User: A phenylalanine near the end of the target's tail stands out in this site. The target is a PABC domain-containing protein from Adineta, possibly just one domain of it: MSSLASELASISSPEQQKEFLGNKLFPLVLERVKHPDITSKVTGELLELDNDELCRLIDSQDALSAKIDEVKAEIEACEPLSFPK
The starting binder is an antibody Fv: VH: DVQLQESGPSLVKPSQTLSLTCSVTGDSVSRGYWSWIRKFPGNRLEYMGYVRYNGKTFYNPSLKSRISITRDTSKNQYYLDLNSVTTEDTATYYCANRDGPYWGQGTLVTVSA VL: DIVLTQSPATLSVTPGNSVSLSCRASQSVGIALHWYQQKSHESPRLLIKYADQLQSGIPSRFSGSGSGTDFTLSINSVETEDFGMYFCQQVGWLLLTFGGGTKLEIK

Predicted complex (target, then binder):
Amino acid sequence: MSSLASELASISSPEQQKEFLGNKLFPLVLERVKHPDITSKVTGELLELDNDELCRLIDSQDALSAKIDEVKAEIEACEPLSFPK
Amino acid sequence: DVQLQESGPSLVKPSQTLSLTCSVTGDSVSRGYWSWIRKFPGNRLEYMGYVRYNGKTFYNPSLKSRISITRDTSKNQYYLDLNSVTTEDTATYYCANRDGPYWGQGTLVTVSA
Amino acid sequence: DIVLTQSPATLSVTPGNSVSLSCRASQSVGIALHWYQQKSHESPRLLIKYADQLQSGIPSRFSGSGSGTDFTLSINSVETEDFGMYFCQQVGWLLLTFGGGTKLEIK
Repeated sequence: MSSLASELASISSPEQQKEFLGNKLFPLVLERVKHPDITSKVTGELLELDNDELCRLIDSQDALSAKIDEVKAEIEACEPLSFPK
Repeated sequence: DVQLQESGPSLVKPSQTLSLTCSVTGDSVSRGYWSWIRKFPGNRLEYMGYVRYNGKTFYNPSLKSRISITRDTSKNQYYLDLNSVTTEDTATYYCANRDGPYWGQGTLVTVSA
Repeated sequence: DIVLTQSPATLSVTPGNSVSLSCRASQSVGIALHWYQQKSHESPRLLIKYADQLQSGIPSRFSGSGSGTDFTLSINSVETEDFGMYFCQQVGWLLLTFGGGTKLEIK
């Protein structure tokens, strides 16, 4: 059991668990994507994943980087067509 | 040209649900991020939440389980439901795309007995 | 939550003079700070994205600067049409937040 999973298990509220994971994820996503608003969007999509998967991703830089790239590509593919770039 | 327009009642009684519609033209609500923002008397703005291209939502934690944002892609509309309102929910409600620049004209909703 | 503190709350100015409006974030938001203008009975109007990117159709007398926690909106040679409310908004965290606003009024 990872120390992150142990810390998470001590948090009783599912809402607070997602907040805790989001605070861990945000700086890691920002380092990869560099854009603040893209960081916020990618982090929000990642938080839809199960907490067990999120703990694995946070503990594995390569797995997290691959998932960030996948989610970023999904977001970009779904941007409104008429919005300015 | 992207345009957003709010519609719904201007007066809601306490304990009822405030329900608003945002009609979008010029692009699809199936893409991007579509939000609700409100402005209280005294000029304070509060970001309420948004619905994403995949139908998933983000809500301001201060609104917790009272808020629901949904969409109907066939009508190109998205909606705000705010449950159990009080006079403190009196505000001008705006729909907007998450990152700007498109905002509706705003609709004043008064919560009064 | 990221708290944005705008100062001053009210700024009285004679048209033709220049002003600066301050926005301070409780934590770093990098460059993820936008500025809006809102005149009476109108929707907010986006002026500046990402601290310093002037939006299309906004007069060049508006400019933005700053990064991290301290941001400034500058208006060179204020015109009568510029009076109204000014809000900063951060978009660098999950919950988007607004500052409390600065009212720009005629002196």
How do they meet?

Expert: That residue, Phe83, rests against the heavy chain, while both chains reach helices bearing Phe26, Lys41 and Glu45. All structures and outcomes here are a model's predictions, not laboratory measurements. H: and L: mark heavy- and light-chain residues, numbered sequentially, and target residues have no prefix. Each design is compared with its parent, the best so far.

User: What do H:R98W, L:V91P, L:G92L and L:L94R do?

Expert: Predicted affinity increases, and this design becomes the parent. In CDR-H3, tryptophan keeps the packing on Lys41 without arginine's like charge. In CDR-L3, L:Pro91 and L:Leu92 form backbone hydrogen bonds to Ser40, the leucine covers Phe26, and position 94 shifts from Thr43 to Gly44 and Leu47. Charge relief and added packing may both help, though no substitution is isolated.

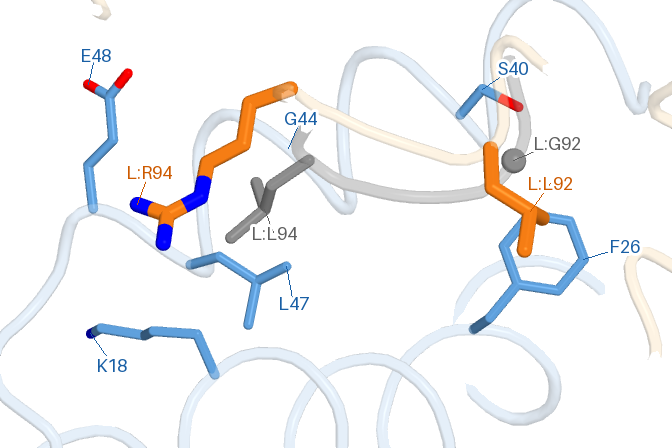
L:L94R and L:G92L near Phe26, Ser40, Gly44 and Leu47, with old side chains gray, new ones orange and target residues blue. In every panel, a dashed line is a polar contact in that particular model; the text goes by what most predictions agree on, which may be fewer bonds.

User: And H:Y33L with L:P91G?

Expert: The pair ranks far lower, with no reliable pose. In the parent, H:Tyr33 of CDR-H1 packs on Lys41 and hydrogen-bonds to Glu45. Leucine lacks the hydroxyl for that bond, and glycine may loosen the loop that meets Ser40.

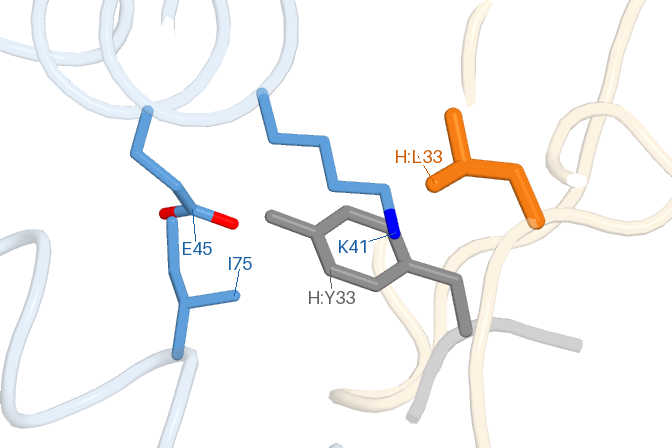
H:Y33L beside Lys41, Glu45 and Ile75.

User: What about H:D27R, H:Y50E, H:Y53W and H:F58Y?

Expert: They are expected to reduce affinity sharply, and the model cannot place the antibody confidently. H:Asp27 normally hydrogen-bonds to Leu81 and Ser82 in the tail, and H:Tyr53 to Glu45, so both sets of bonds are at risk. Positions 50 and 58 have little contact to lose.

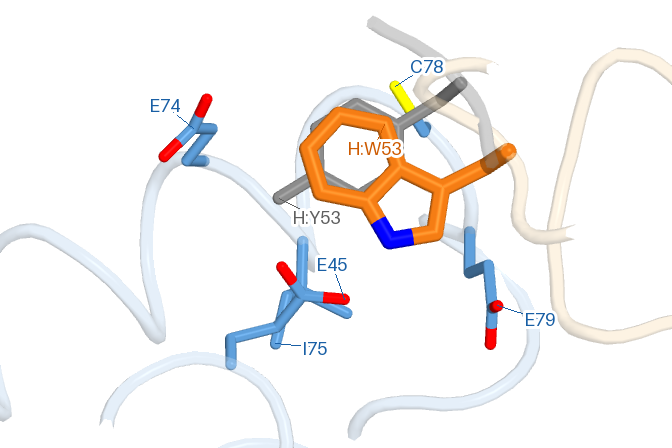
H:Y53W among Glu45, Glu74, Ile75 and Cys78.

User: How do L:G30N and L:W93G fare?

Expert: This is a better predicted binder and the new parent. L:Asn30 in CDR-L1 gains packing on Phe26, while glycine gives up the tryptophan's broad contact, including Asn23, Phe26 and Thr43. Contacts alone don't explain the gain well; perhaps the smaller residue lets neighboring loops settle.

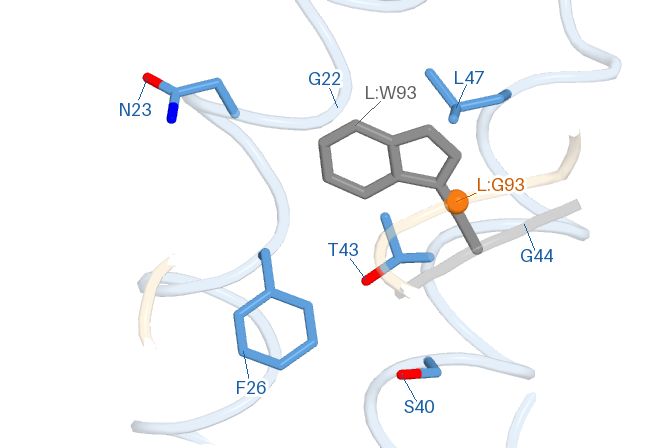
L:W93G facing Asn23, Phe26, Thr43 and Leu47.

User: What happens with H:Y33Q and L:Y50L?

Expert: They are predicted to be very damaging. Glutamine loses the tyrosine's hold on Lys41 and Glu45. In CDR-L2, leucine packs on Phe26 and Pro36 but gives up Asp37 and the hydrogen bonds to Pro36 and Ser40. Either missing ring could be responsible.

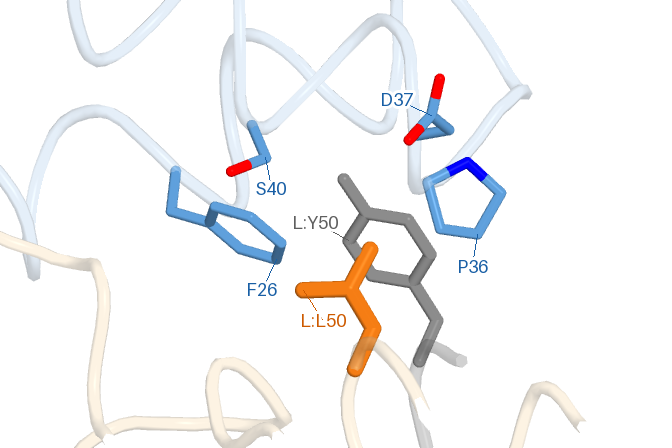
L:Y50L near Phe26, Pro36, Asp37 and Ser40.

User: And H:N97T with H:D99E, in CDR-H3?

Expert: They are predicted to be tolerated, ranking about level, so the parent stays. Threonine packs on Phe83 as asparagine does. Position 99 is marginal either way, grazing Lys41 before and Asp37 and Ser40 after.

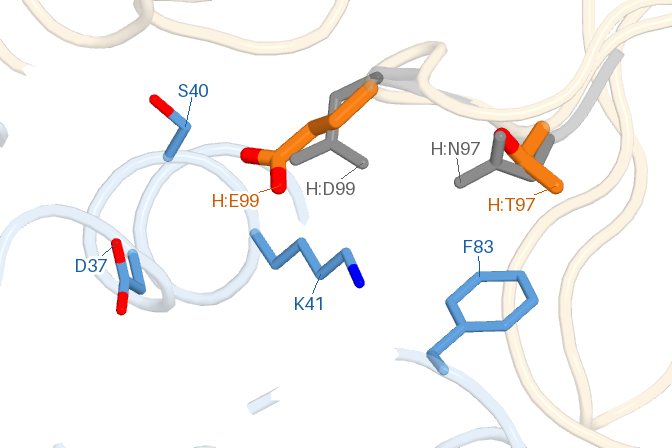
H:D99E and H:N97T with Asp37, Ser40, Lys41 and Phe83.

User: What of H:D27G, H:F58H, H:Y102M and L:Q27N?

Expert: Predicted affinity decreases steeply. Glycine drops the aspartate's bonds to Leu81 and Ser82, and methionine loses the tyrosine's packing on Phe83 and Pro84. The other substitutions affect only glancing contacts, so a weaker grip on the tail is a plausible cause.

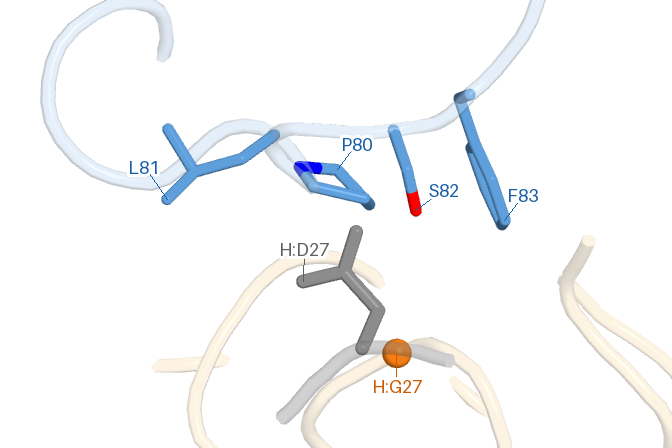
H:D27G beside the tail from Pro80 to Phe83.

User: How about H:D27E, H:W34S, H:Y53K and L:Y50F?

Expert: The design ranks much lower. Despite keeping the charge, H:Glu27 loses the tail, and H:Ser34 no longer reaches Phe83. H:Lys53 trades Glu74 for a salt bridge with Glu79, while L:Phe50 keeps packing but lacks the hydroxyl's bonds. H:Arg31 also loses its bonds to Ala77 and Glu79, again suggesting trouble along the tail.

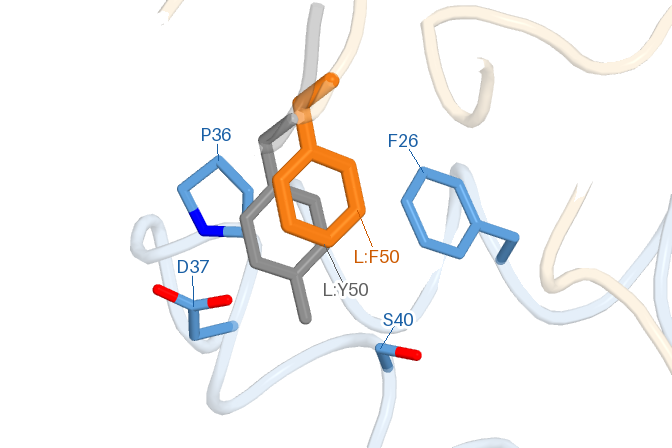
L:Y50F against Phe26, Pro36, Asp37 and Ser40.

User: What follows from H:R31W, H:R52D, H:Y102M and L:Q53K?

Expert: A far poorer predicted binder, without a dependable pose. The substitutions remove H:Arg31's bonds to the Ala77 and Glu79 backbone, H:Arg52's salt bridges with Glu45 and Glu48, and the ring on Phe83. An aspartate facing those glutamates would probably be repelled. L:Gln53 only skims the target in the parent.

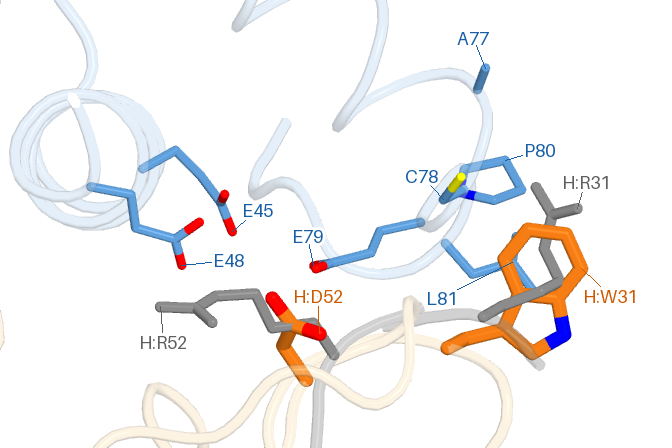
H:R31W and H:R52D with Glu45, Glu48, Ala77 and Glu79.

User: And H:D27T plus H:Y33E?

Expert: These are expected to reduce affinity greatly. Threonine merely brushes the tail that aspartate bonds to. H:Glu33 forms a salt bridge with Lys41 but loses Glu45, and the new charge pair apparently cannot offset the combined losses.

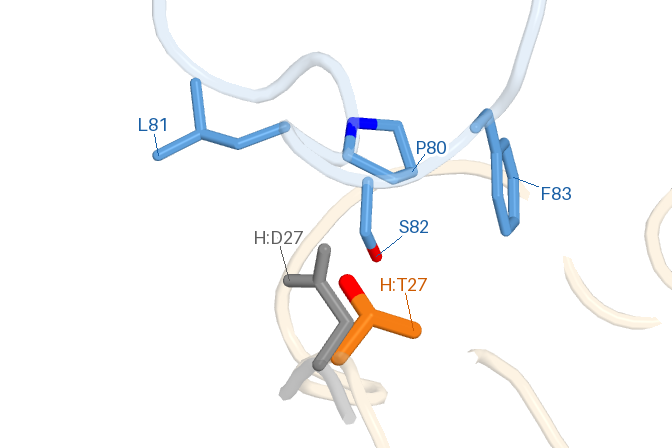
H:D27T near Pro80, Leu81, Ser82 and Phe83.

User: What about H:G26V with H:Y33R?

Expert: That ranks far below the parent. H:Arg33 leaves Lys41 and forms salt bridges with Glu45 and Glu48. Meanwhile valine loses the glycine's backbone bond to Ser82, and neighboring H:Asp27 loses its bonds to the tail's backbone. A branched residue may distort this part of CDR-H1.

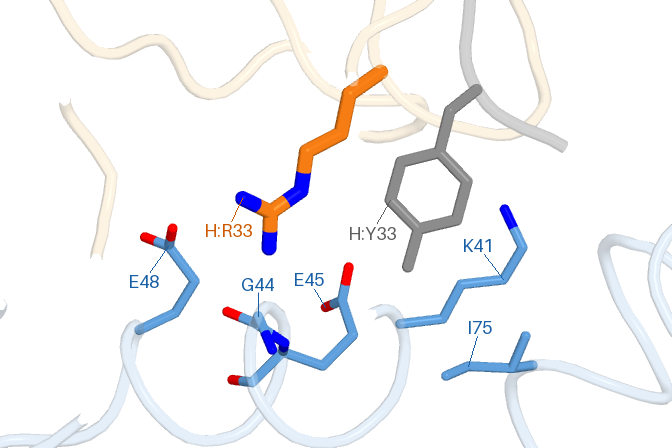
H:Y33R among Lys41, Gly44, Glu45 and Glu48.

User: How do L:Y50F, L:D52N and L:L95N compare?

Expert: They are predicted to be advantageous and are carried forward. L:Phe50 packs on Pro36, Asp37 and Ser40 without hydrogen bonds, so the hydroxyl looks dispensable. L:Asn52 makes no steady contact, and L:Asn95 only grazes Glu15 and Glu19. Elsewhere, H:Asp99 regains a salt bridge with Lys41 and H:Tyr53 bonds to Glu45 instead of Glu74. Removing a negative charge near an acidic target may help, but the cause is unclear.

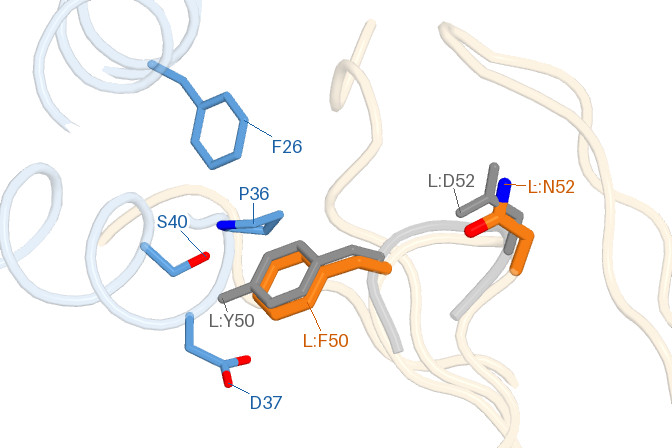
L:Y50F and L:D52N with Phe26, Pro36, Asp37 and Ser40.

User: What do H:Y53W, H:F58L, L:N30H and L:F50I give?

Expert: A large decrease in predicted affinity. H:Trp53 keeps the tyrosine's packing but not its bond to Glu45, and L:Ile50 holds only Pro36. Those losses may outweigh L:His30's new bonds to Asn23. Position 58 stays peripheral.

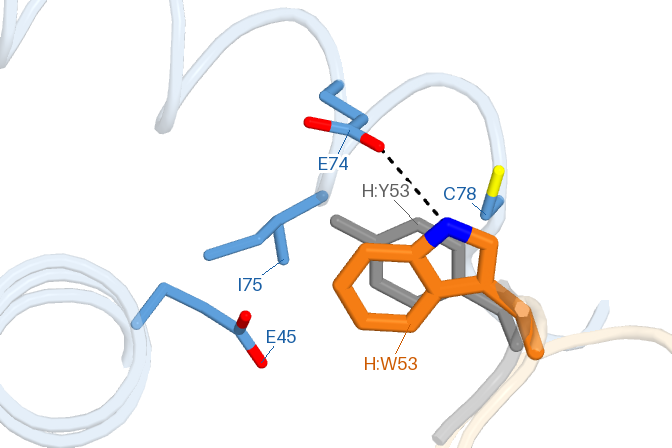
H:Y53W against Glu45, Glu74, Ile75 and Cys78.

User: And L:N30M with L:N95E?

Expert: This is a poorer predicted binder. Methionine extends the packing from Phe26 to Asn23 and Pro27, but L:Glu95 sits close to Glu15 and Glu19. Repulsion between those acids is a likely cost.

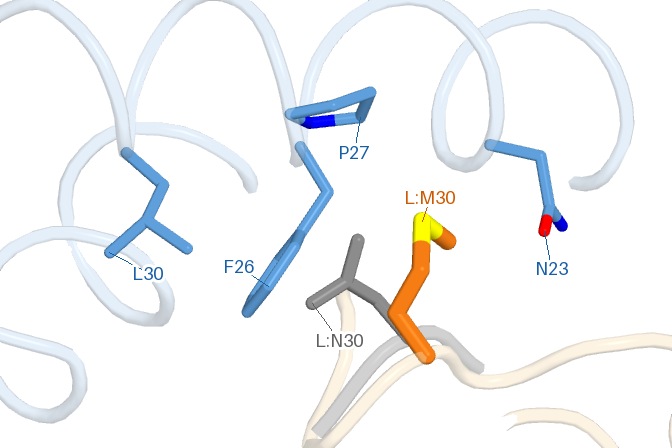
L:N30M near Asn23, Phe26, Pro27 and Leu30.

User: What about H:G26D, H:W98I and L:R94W?

Expert: The set is predicted to be severely damaging. H:Asp26 loses the backbone bond to Ser82, and H:Ile98 no longer packs on Ser40 and Lys41. In this parent, L:Arg94 forms salt bridges with Glu15 and Glu48; tryptophan exchanges them for broad packing around Phe26 and Thr43, which apparently cannot compensate.

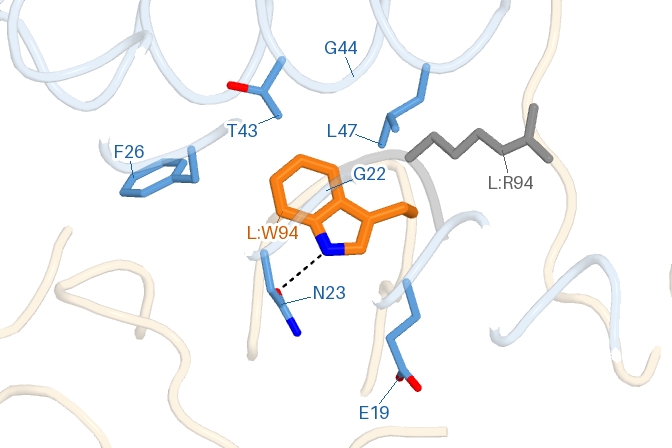
L:R94W among Glu19, Phe26, Thr43 and Leu47.

User: How do L:F50Y, L:G93W and L:R94T fare?

Expert: They rank far lower. Tyrosine restores its bonds to Pro36 and Ser40, and tryptophan again covers Phe26 and Thr43, but L:Thr94 keeps only Lys18. The lost salt bridges may matter, although the other substitutions also reverse parts of earlier gains.

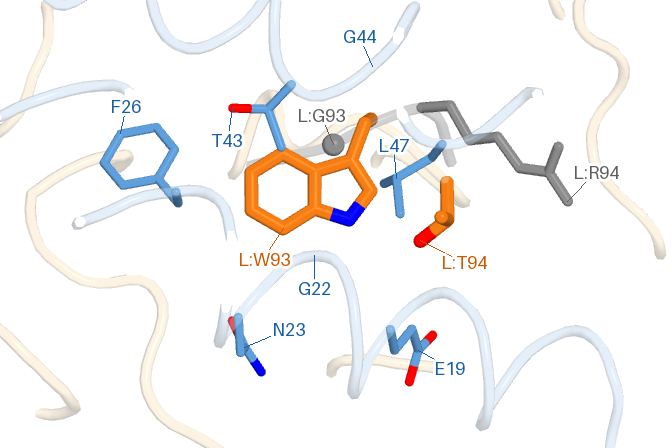
L:G93W and L:R94T near Phe26, Thr43, Gly44 and Leu47.

User: And H:G26N, H:Y33R and L:F50R?

Expert: Predicted affinity decreases sharply, and no trustworthy pose emerges. The substitutions alter the glycine that meets Ser82 and replace the rings on Lys41 and Pro36. Flexible, charged arginines may be poor stand-ins for those flat surfaces.

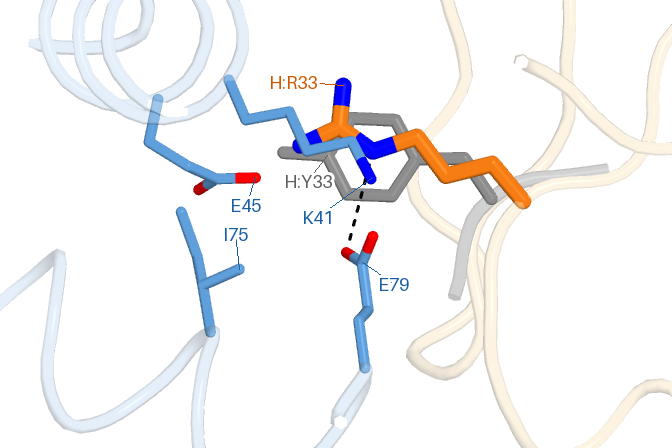
H:Y33R with Lys41, Glu45, Ile75 and Glu79.

User: What about H:D27M, H:Y33N, H:Y53H and L:F50L?

Expert: They are expected to reduce affinity heavily, leaving the pose uncertain. The aspartate on the tail, both tyrosines bonded to Glu45 and the ring on Pro36 all change at once, so their separate costs are unknown.

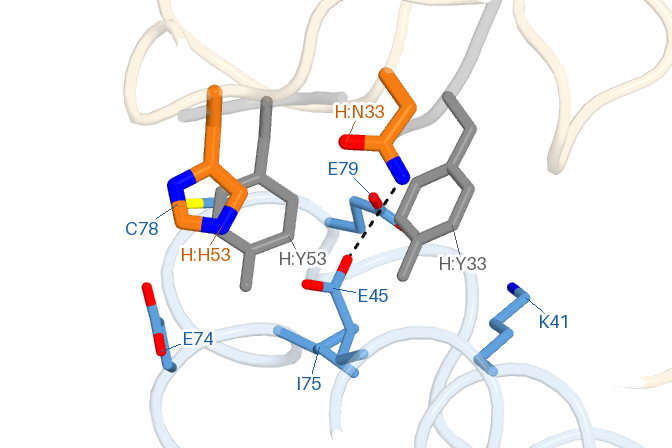
H:Y53H and H:Y33N near Lys41, Glu45, Glu74 and Cys78.

User: Which design ranks highest overall?

Expert: The one combining H:R98W, L:G30N, L:Y50F, L:D52N, L:V91P, L:G92L, L:W93G, L:L94R and L:L95N. It ranks far above the start, with a confidently predicted interface, and its sequence is: VH: DVQLQESGPSLVKPSQTLSLTCSVTGDSVSRGYWSWIRKFPGNRLEYMGYVRYNGKTFYNPSLKSRISITRDTSKNQYYLDLNSVTTEDTATYYCANWDGPYWGQGTLVTVSA VL: DIVLTQSPATLSVTPGNSVSLSCRASQSVNIALHWYQQKSHESPRLLIKFANQLQSGIPSRFSGSGSGTDFTLSINSVETEDFGMYFCQQPLGRNLTFGGGTKLEIK

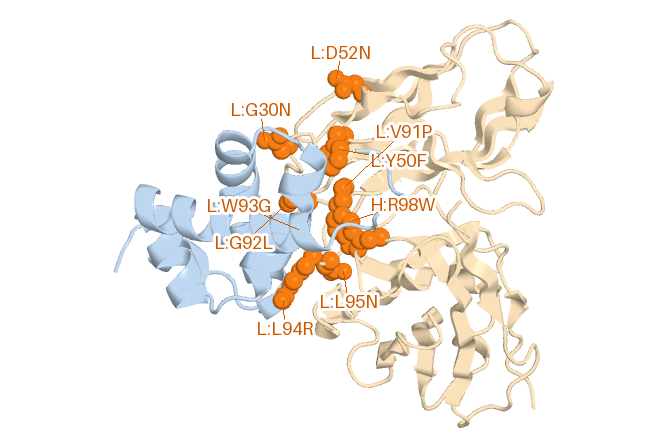
The whole final complex, with the target pale blue, the binder pale orange and side chains that differ from the start as orange spheres.

User: What does this target want from a binder?

Expert: Along the tail, the predictions favor H:Gly26, H:Asp27 and H:Arg31 for hydrogen bonds, with a ring such as H:Tyr102 on Phe83. Around Lys41 and Glu45, they favor the aromatic H:Trp98 and the hydrogen-bonding rings of H:Tyr33 and H:Tyr53. The acids Glu48 and Glu15 suit positive partners, supplied by H:Arg52 and L:Arg94.

On the light chain, the favored pattern is an aromatic ring at position 50 on Pro36, L:Asn30 and L:Leu92 on Phe26, L:Pro91 bonding to Ser40 through its backbone, and a small residue at 93.

The predictions argue against acids facing the target's glutamates, and against replacing H:Gly26, H:Asp27 or H:Tyr33, since every design that does so ranks far lower. Extra contacts alone do not ensure a higher rank. Because the substitutions come in groups, each single-position preference remains an inference.